# Substitutions in a nanobody against an addiction module antidote protein

The target is the addiction module antidote protein from *Sphingomonas*; the sequence used may be one domain of it.

Target sequence: MAIPTTPFDAAKYLTDAESQLELLNEALDTKSAPVVVHAIRTIVRARGIAEPTTKLDIDPTALSEVVAEGPDPTIAATLAVLHGLGFELQARIKSKAT

Starting nanobody, numbered sequentially along the chain: QVQLVESGGGLVQAGGSLRLSCAASRRTSSIVITAWFRQAPGKEREFVAKIFSRNGSTTYGDSVKGRFTISRDKGKNTVYLQMDSLKPEDTAVYYCAAFALIPLGRGLGVELYWGQGTQVTVSS

Here is the predicted structure of the unmutated complex.
Amino acid sequence: MAIPTTPFDAAKYLTDAESQLELLNEALDTKSAPVVVHAIRTIVRARGIAEPTTKLDIDPTALSEVVAEGPDPTIAATLAVLHGLGFELQARIKSKAT
Amino acid sequence: QVQLVESGGGLVQAGGSLRLSCAASRRTSSIVITAWFRQAPGKEREFVAKIFSRNGSTTYGDSVKGRFTISRDKGKNTVYLQMDSLKPEDTAVYYCAAFALIPLGRGLGVELYWGQGTQVTVSS
């Protein structure tokens, strides 16, 4: 039948860059590719809501791969989309913890 | 799932103060942002304030900047909105909202939760 949709689209309330950055960072901390991909999709939607006429500087093929339902996108497509959204990734040494 | 319970609303004279509380019922979900919104009759919900879980930074809507302060307790399961210098224009139902990441099985992975709202009425 149908996969339930959420009654409220979180993207409508995440239109500022700081919220998008913190969402992305929290998703990355889960170490779950599906969570990261869904966070990126939410950010892409939020950018469309905030700036509906602004064209993102993103390779259309990479964008299509990331937003499409189905298997996880390639690392190349994911990085291209993140760069076009204005994000940079950095690695840090994992802290001693828990 | 996250459950949010607001408290602290009421009737206050202009120039007065109120402190709203939003208690989160913890589950395995990771709350990224806790926010306050408000809705006056016949109007859209308006952003009031938010606090980021990772770094504790805060952002305010222009109409409340300088008068309202969002904060959280040490355990980070309760978020507060201190409202000072209240004006009749601040009259609204105030809603706590949480943006949470949930483990995927179904759904989007990012979920928005709302509390039931608490009425704030500022008389002139």

Everything below is computed: the structures are modelled, and each outcome is a model's judgement of the interface, not the result of an assay.

## Position 99 and the CDR2 surface

The first design changes Phe99, in the binder's CDR3, to asparagine. The sequence containing Phe99Asn is predicted to bind the target much more loosely. In the starting design, Phe99 lies against target residues Ala10, Tyr13 and Leu14, a largely nonpolar patch. The model cannot place the Asn99 variant reliably, so its new contacts are unknown. A small polar amide probably suits that patch poorly.

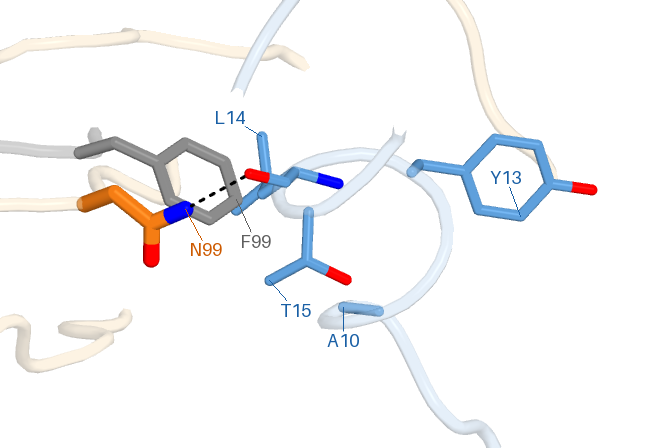
Close-up of Phe99Asn, with the old side chain in gray, the new one in orange and target residues Ala10, Tyr13, Leu14 and Thr15 in blue. These views use one predicted model apiece and draw its polar contacts as dashes; the text counts only contacts that most of the models share.

The next design places methionine at position 52, in CDR2. Computationally, the binder carrying Phe52Met binds very unfavorably compared with the best design so far, which is still the starting nanobody. Phe52 rests on Glu18, Ser19 and Glu22 of the target. No trustworthy arrangement is predicted for Met52, so the contacts cannot show what goes wrong. Methionine is also hydrophobic, which suggests that the aromatic ring itself matters here.

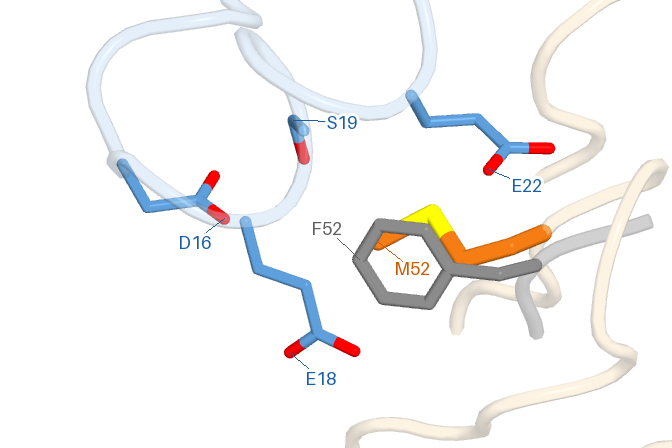
Close-up of Phe52Met, with target residues Asp16, Glu18, Ser19 and Glu22.

Position 99 is then changed to serine. Taken alone, the Phe99Ser variant may well bind the target far less tightly than the best design so far, according to the prediction. The contacts at stake are again those with the target's Ala10, Tyr13 and Leu14, and again the new complex is not modelled with confidence. Serine is small and polar, so it probably cannot replace the hydrophobic surface that phenylalanine offers.

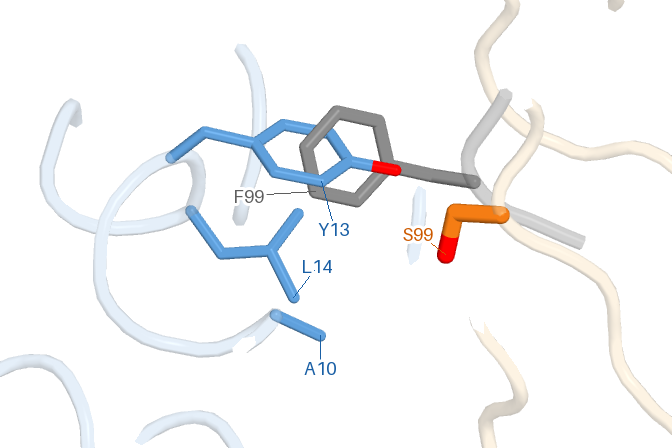
Close-up of Phe99Ser, with target residues Ala10, Tyr13 and Leu14.

Another design puts tryptophan at position 55, in CDR2. For the Asn55Trp variant, binding to the target probably deteriorates, and the predicted loss is large. Asn55 makes only slight contact with the target's Glu22 in the starting design. The position of Trp55 is uncertain in the model, so no contact explains the loss directly. One plausible reason is size: a bulky side chain may not fit where a small one sits.

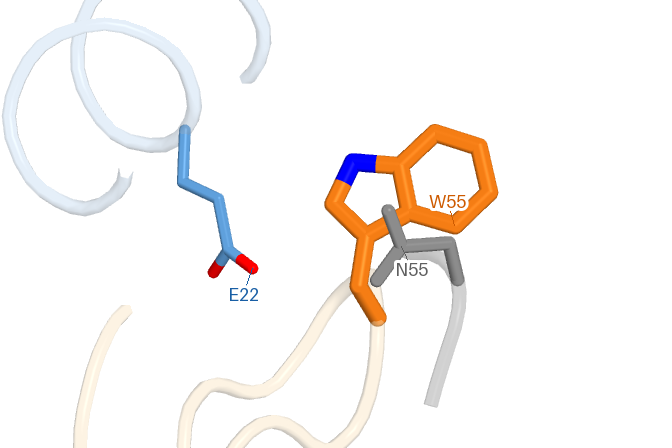
Close-up of Asn55Trp, with target residue Glu22.

## The CDR3 loop and the CDR2 rim

In the next design, Leu108 of CDR3 becomes lysine. The predicted effect of Leu108Lys on binding is favorable, and the substitution is carried forward. The backbone of residue 108 hydrogen bonds to the target's His38 both before and after the change. No new side-chain contact appears, so the contacts do not explain the gain. Exchanging a hydrophobic side chain for a charged one evidently costs nothing here in the prediction.

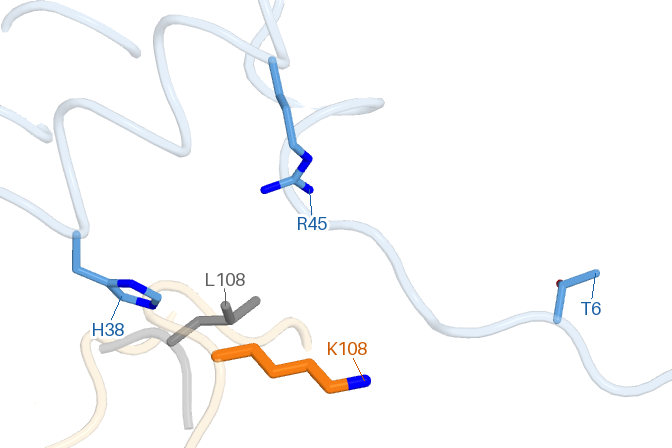
Close-up of Leu108Lys, with target residues Thr6, His38 and Arg45.

With Lys108 in place, position 52 is changed to leucine. Engineered into the best design so far, the Phe52Leu substitution is predicted to loosen binding to the target. Leu52 still touches the target's Glu18 and Glu22 but loses Ser19. Elsewhere, the binder's Arg54 gains a salt bridge with target Glu26, and its Leu112 gains contact with target Phe8. These additions do not compensate in the prediction, perhaps because leucine is smaller than phenylalanine and lacks its aromatic ring.

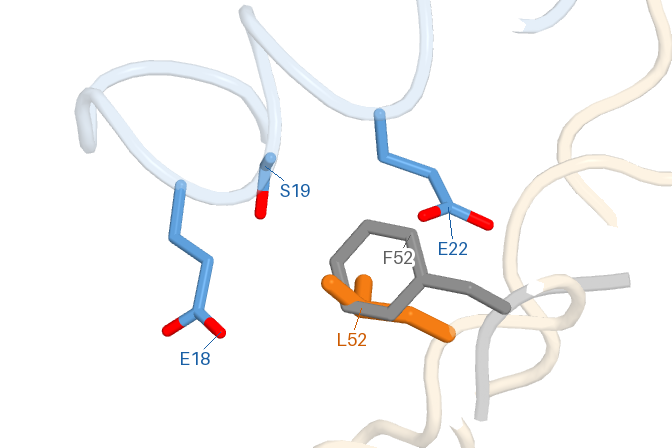
Close-up of Phe52Leu in the Lys108 background, with target residues Glu18, Ser19 and Glu22.

The following design replaces Ser57, in CDR2, with glycine. The sequence containing Ser57Gly is predicted to bind the target with about the same tightness, and the best design so far stays as it is. Ser57 makes only a marginal contact with the target's Glu18 in this background, and Gly57 has no steady contact at all. With so little to lose, a neutral outcome is unsurprising.

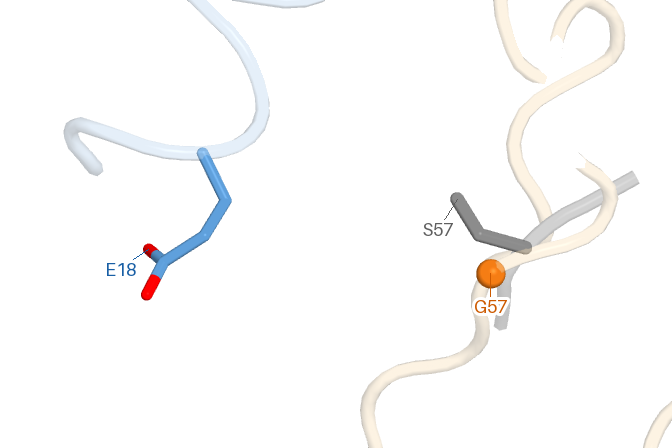
Close-up of Ser57Gly, with target residue Glu18.

Glutamine is then placed at position 52. Computationally, the binder carrying Phe52Gln binds very unfavorably compared with the best design so far. Phe52 covers the target's Glu18, Ser19 and Glu22, whereas the pose of Gln52 is too uncertain to interpret. Glutamine can hydrogen bond, but it has no aromatic surface, and that is the likelier source of the predicted loss.

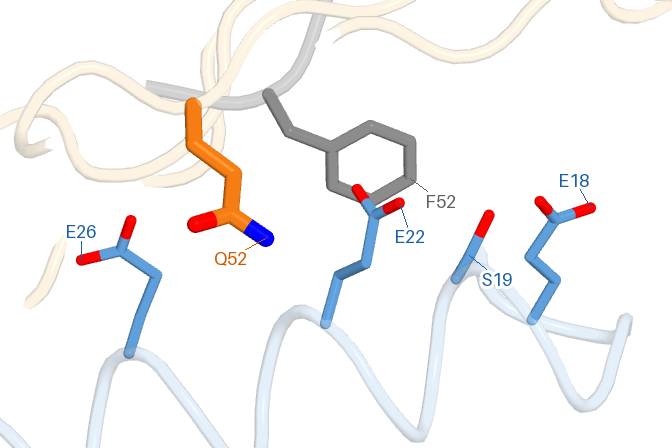
Close-up of Phe52Gln, with target residues Glu18, Ser19, Glu22 and Glu26.

A further design shortens Leu112, in CDR3, to alanine. Taken alone, the Leu112Ala variant may well bind the target about as tightly as the best design so far, in the model's estimate, and it is not carried forward. Leu112 touches the target's Ala10 and Tyr13. Ala112 keeps Ala10, gives up Tyr13, and gains both contact and a backbone-to-backbone hydrogen bond with target Phe8. Nearby, the binder's Val2 and Leu4 gain contacts with target Thr5, and Ala97 gains one with Phe8, while Val110 loses Ala10. These gains may offset the smaller side chain.

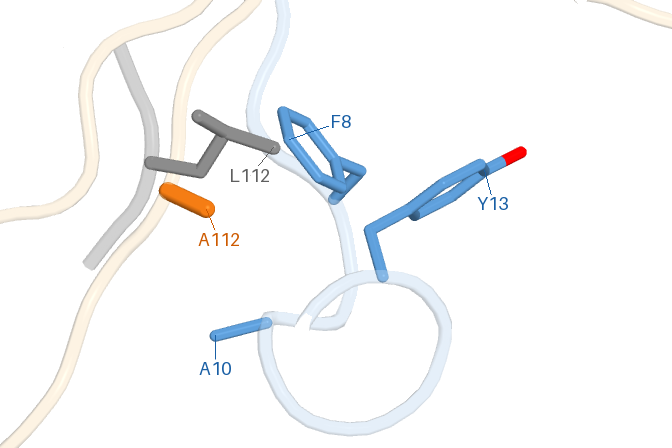
Close-up of Leu112Ala, with target residues Phe8, Ala10 and Tyr13.

## CDR1 and CDR2 beside the target's acidic residues

The next design turns to CDR1, where Ser30 becomes arginine. For the Ser30Arg variant, binding to the target probably improves, and this substitution joins Leu108Lys in the best design so far. Ser30 has no steady contact with the target. Arg30 is predicted to form a salt bridge with target Glu26 and to lie against Glu26 and Thr30. A positive charge meeting a negative one, where there was no contact before, is a reasonable explanation.

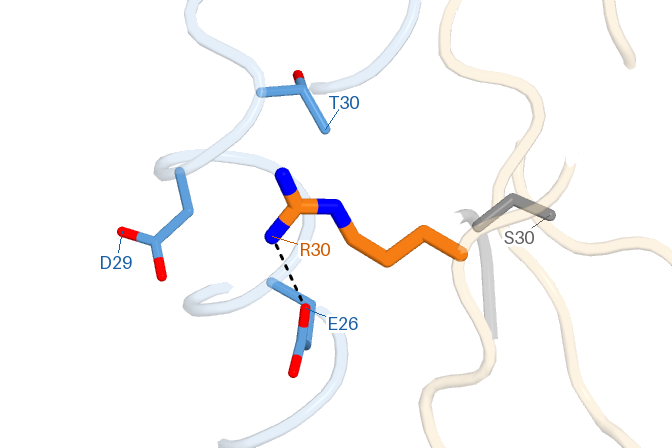
Close-up of Ser30Arg, with target residues Glu26, Asp29 and Thr30.

Arginine is also tried at position 52. The predicted effect of Phe52Arg on binding is strongly detrimental. The modelled contacts look generous: Arg52 forms salt bridges with the target's Asp16 and Glu18, hydrogen bonds to Ser19, and touches Glu18 and Glu22. Val32, Ser53 and Arg54 of the binder each gain a contact with Glu22. Against this, Ser57 loses its hydrogen bond to Glu18, Val110 loses Ala10, and Trp114 loses Tyr13. Complementary charge alone apparently does not replace the aromatic ring at this position.

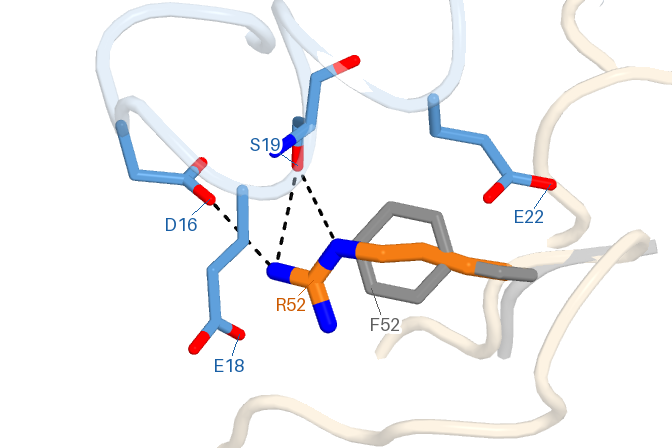
Close-up of Phe52Arg, with target residues Asp16, Glu18, Ser19 and Glu22.

Arg54, in CDR2, is next changed to tyrosine. Engineered into the best design so far, the Arg54Tyr substitution is predicted to loosen binding to the target considerably. Arg54 forms salt bridges with the target's Glu22 and Asp29 and rests on Asn25 and Glu26. Tyr54 keeps contact with Glu26, to which its backbone also hydrogen bonds, but both salt bridges vanish. Arg30 of the binder picks up one with Asp29, while Ser57 loses its hydrogen bond to Glu18. The lost positive charge probably matters most.

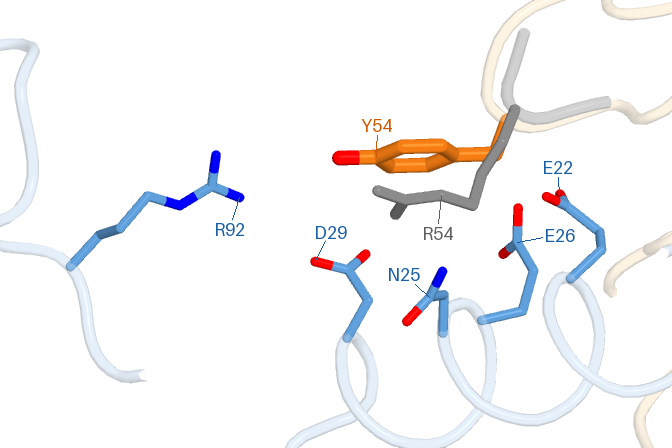
Close-up of Arg54Tyr, with target residues Glu22, Asn25, Glu26, Asp29 and Arg92.

Phenylalanine is tried at the same position. The sequence containing Arg54Phe is predicted to bind the target much more loosely. Phe54 touches only the target's Glu26, and the salt bridges with Glu22 and Asp29 are again absent. Arg30 once more gains Asp29; Val32 loses its contact with target Leu23, and Ser57 its hydrogen bond to Glu18. An uncharged ring seems a poor partner for these acidic residues.

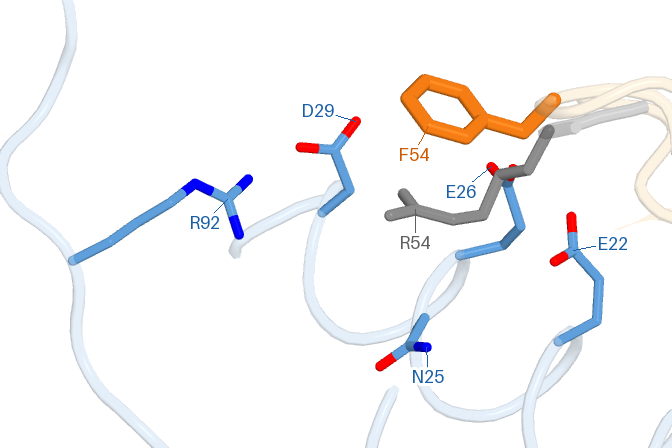
Close-up of Arg54Phe, with target residues Glu22, Asn25, Glu26, Asp29 and Arg92.

Ser57 is then enlarged to tyrosine. Computationally, the binder carrying Ser57Tyr binds unfavorably compared with the best design so far. In this background Ser57 hydrogen bonds to the target's Glu18. Tyr57 lies against Glu18, but the hydrogen bond is gone. Its loss, or the added bulk, may account for the result.

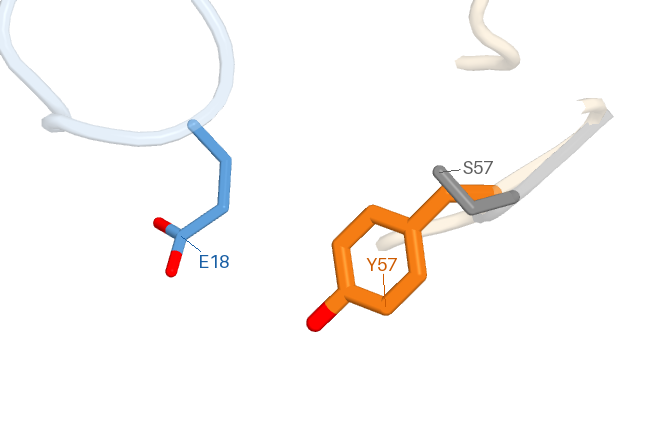
Close-up of Ser57Tyr, with target residue Glu18.

## Positions 99 and 52 in the newer background

Position 99 is revisited with isoleucine. Taken alone, the Phe99Ile variant may well bind the target more tightly than the best design so far, by the model's prediction, and it is carried forward with Leu108Lys and Ser30Arg. Ile99 keeps the target's Tyr13 and Leu14 but gives up Ala10, which Val110 of the binder also loses; Val32 gains Glu22. The contact changes do not clearly explain the gain. Isoleucine does, however, preserve the hydrophobic character of this position.

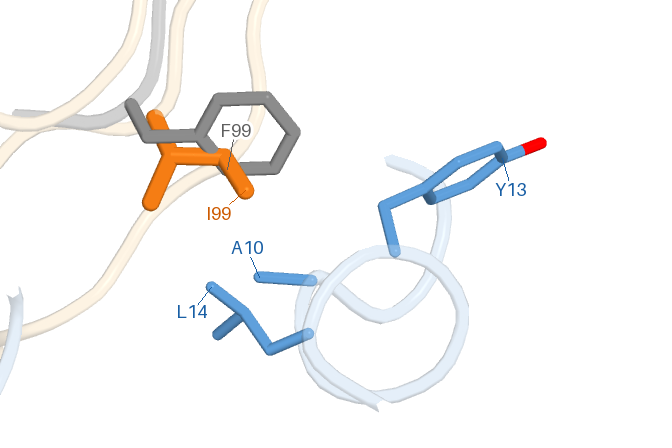
Close-up of Phe99Ile, with target residues Ala10, Tyr13 and Leu14.

Leucine is tested again at position 52, now alongside Lys108, Arg30 and Ile99. For the Phe52Leu variant, binding to the target probably deteriorates. As before, Leu52 touches the target's Glu18 and Glu22 but not Ser19. The backbones of Ser53 and Arg54 gain hydrogen bonds to Glu22, and Arg54 gains a salt bridge with Glu26, while Trp114 loses Tyr13. The smaller, nonaromatic side chain again seems a weaker match.

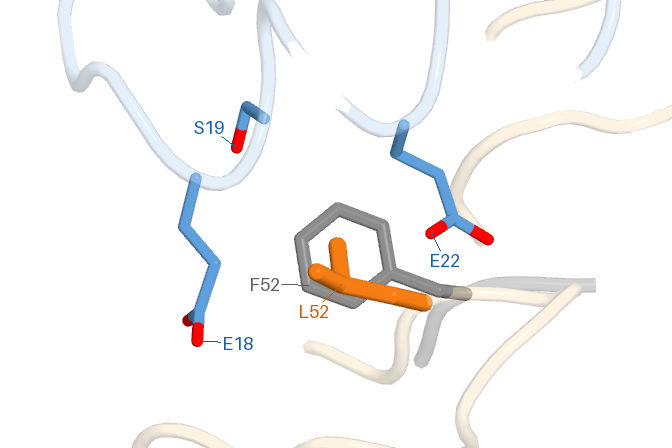
Close-up of Phe52Leu in the Lys108, Arg30 and Ile99 background, with target residues Glu18, Ser19 and Glu22.

## The overall best design

The overall best design carries Leu108Lys, Ser30Arg and Phe99Ile, and is predicted to bind far better than the starting nanobody.

Best design: QVQLVESGGGLVQAGGSLRLSCAASRRTSRIVITAWFRQAPGKEREFVAKIFSRNGSTTYGDSVKGRFTISRDKGKNTVYLQMDSLKPEDTAVYYCAAIALIPLGRGKGVELYWGQGTQVTVSS

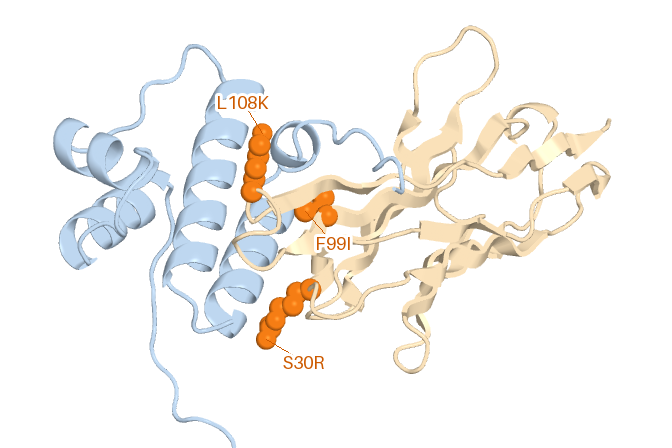
The whole modelled complex, with the target in pale blue, the binder in pale orange and the side chains that differ from the start as orange spheres.

## What this target wants from a binder

The predictions favor phenylalanine at binder position 52, against the target's Glu18, Ser19 and Glu22. Leucine is worse in two backgrounds, and methionine, glutamine and arginine are much worse, so neither hydrophobicity nor positive charge alone suffices. Position 99 favors a hydrophobic side chain facing Tyr13 and Leu14: isoleucine is preferred to phenylalanine, and the small polar residues tried there are best avoided.

Positive charge is favored where the target is acidic. Arg54 faces Glu22 and Asp29, and neither aromatic replacement holds up in the predictions; Arg30 adds a salt bridge with Glu26. Lysine is favored at position 108, for reasons the contacts leave open. At the CDR2 rim, small residues look safer: tryptophan at 55 and tyrosine at 57 are both unfavorable, while glycine at 57 is tolerated. Position 112 accepts alanine in place of leucine.

Other modelled contacts remain untested by substitution. They include Lys50 with the target's Asp16 and Ser19, Leu101 with Leu23, Glu26, Ala27 and Val35, Leu104 with Pro34, and Trp114 with Phe8 and Tyr13. Keeping them is a cautious choice rather than a demonstrated need.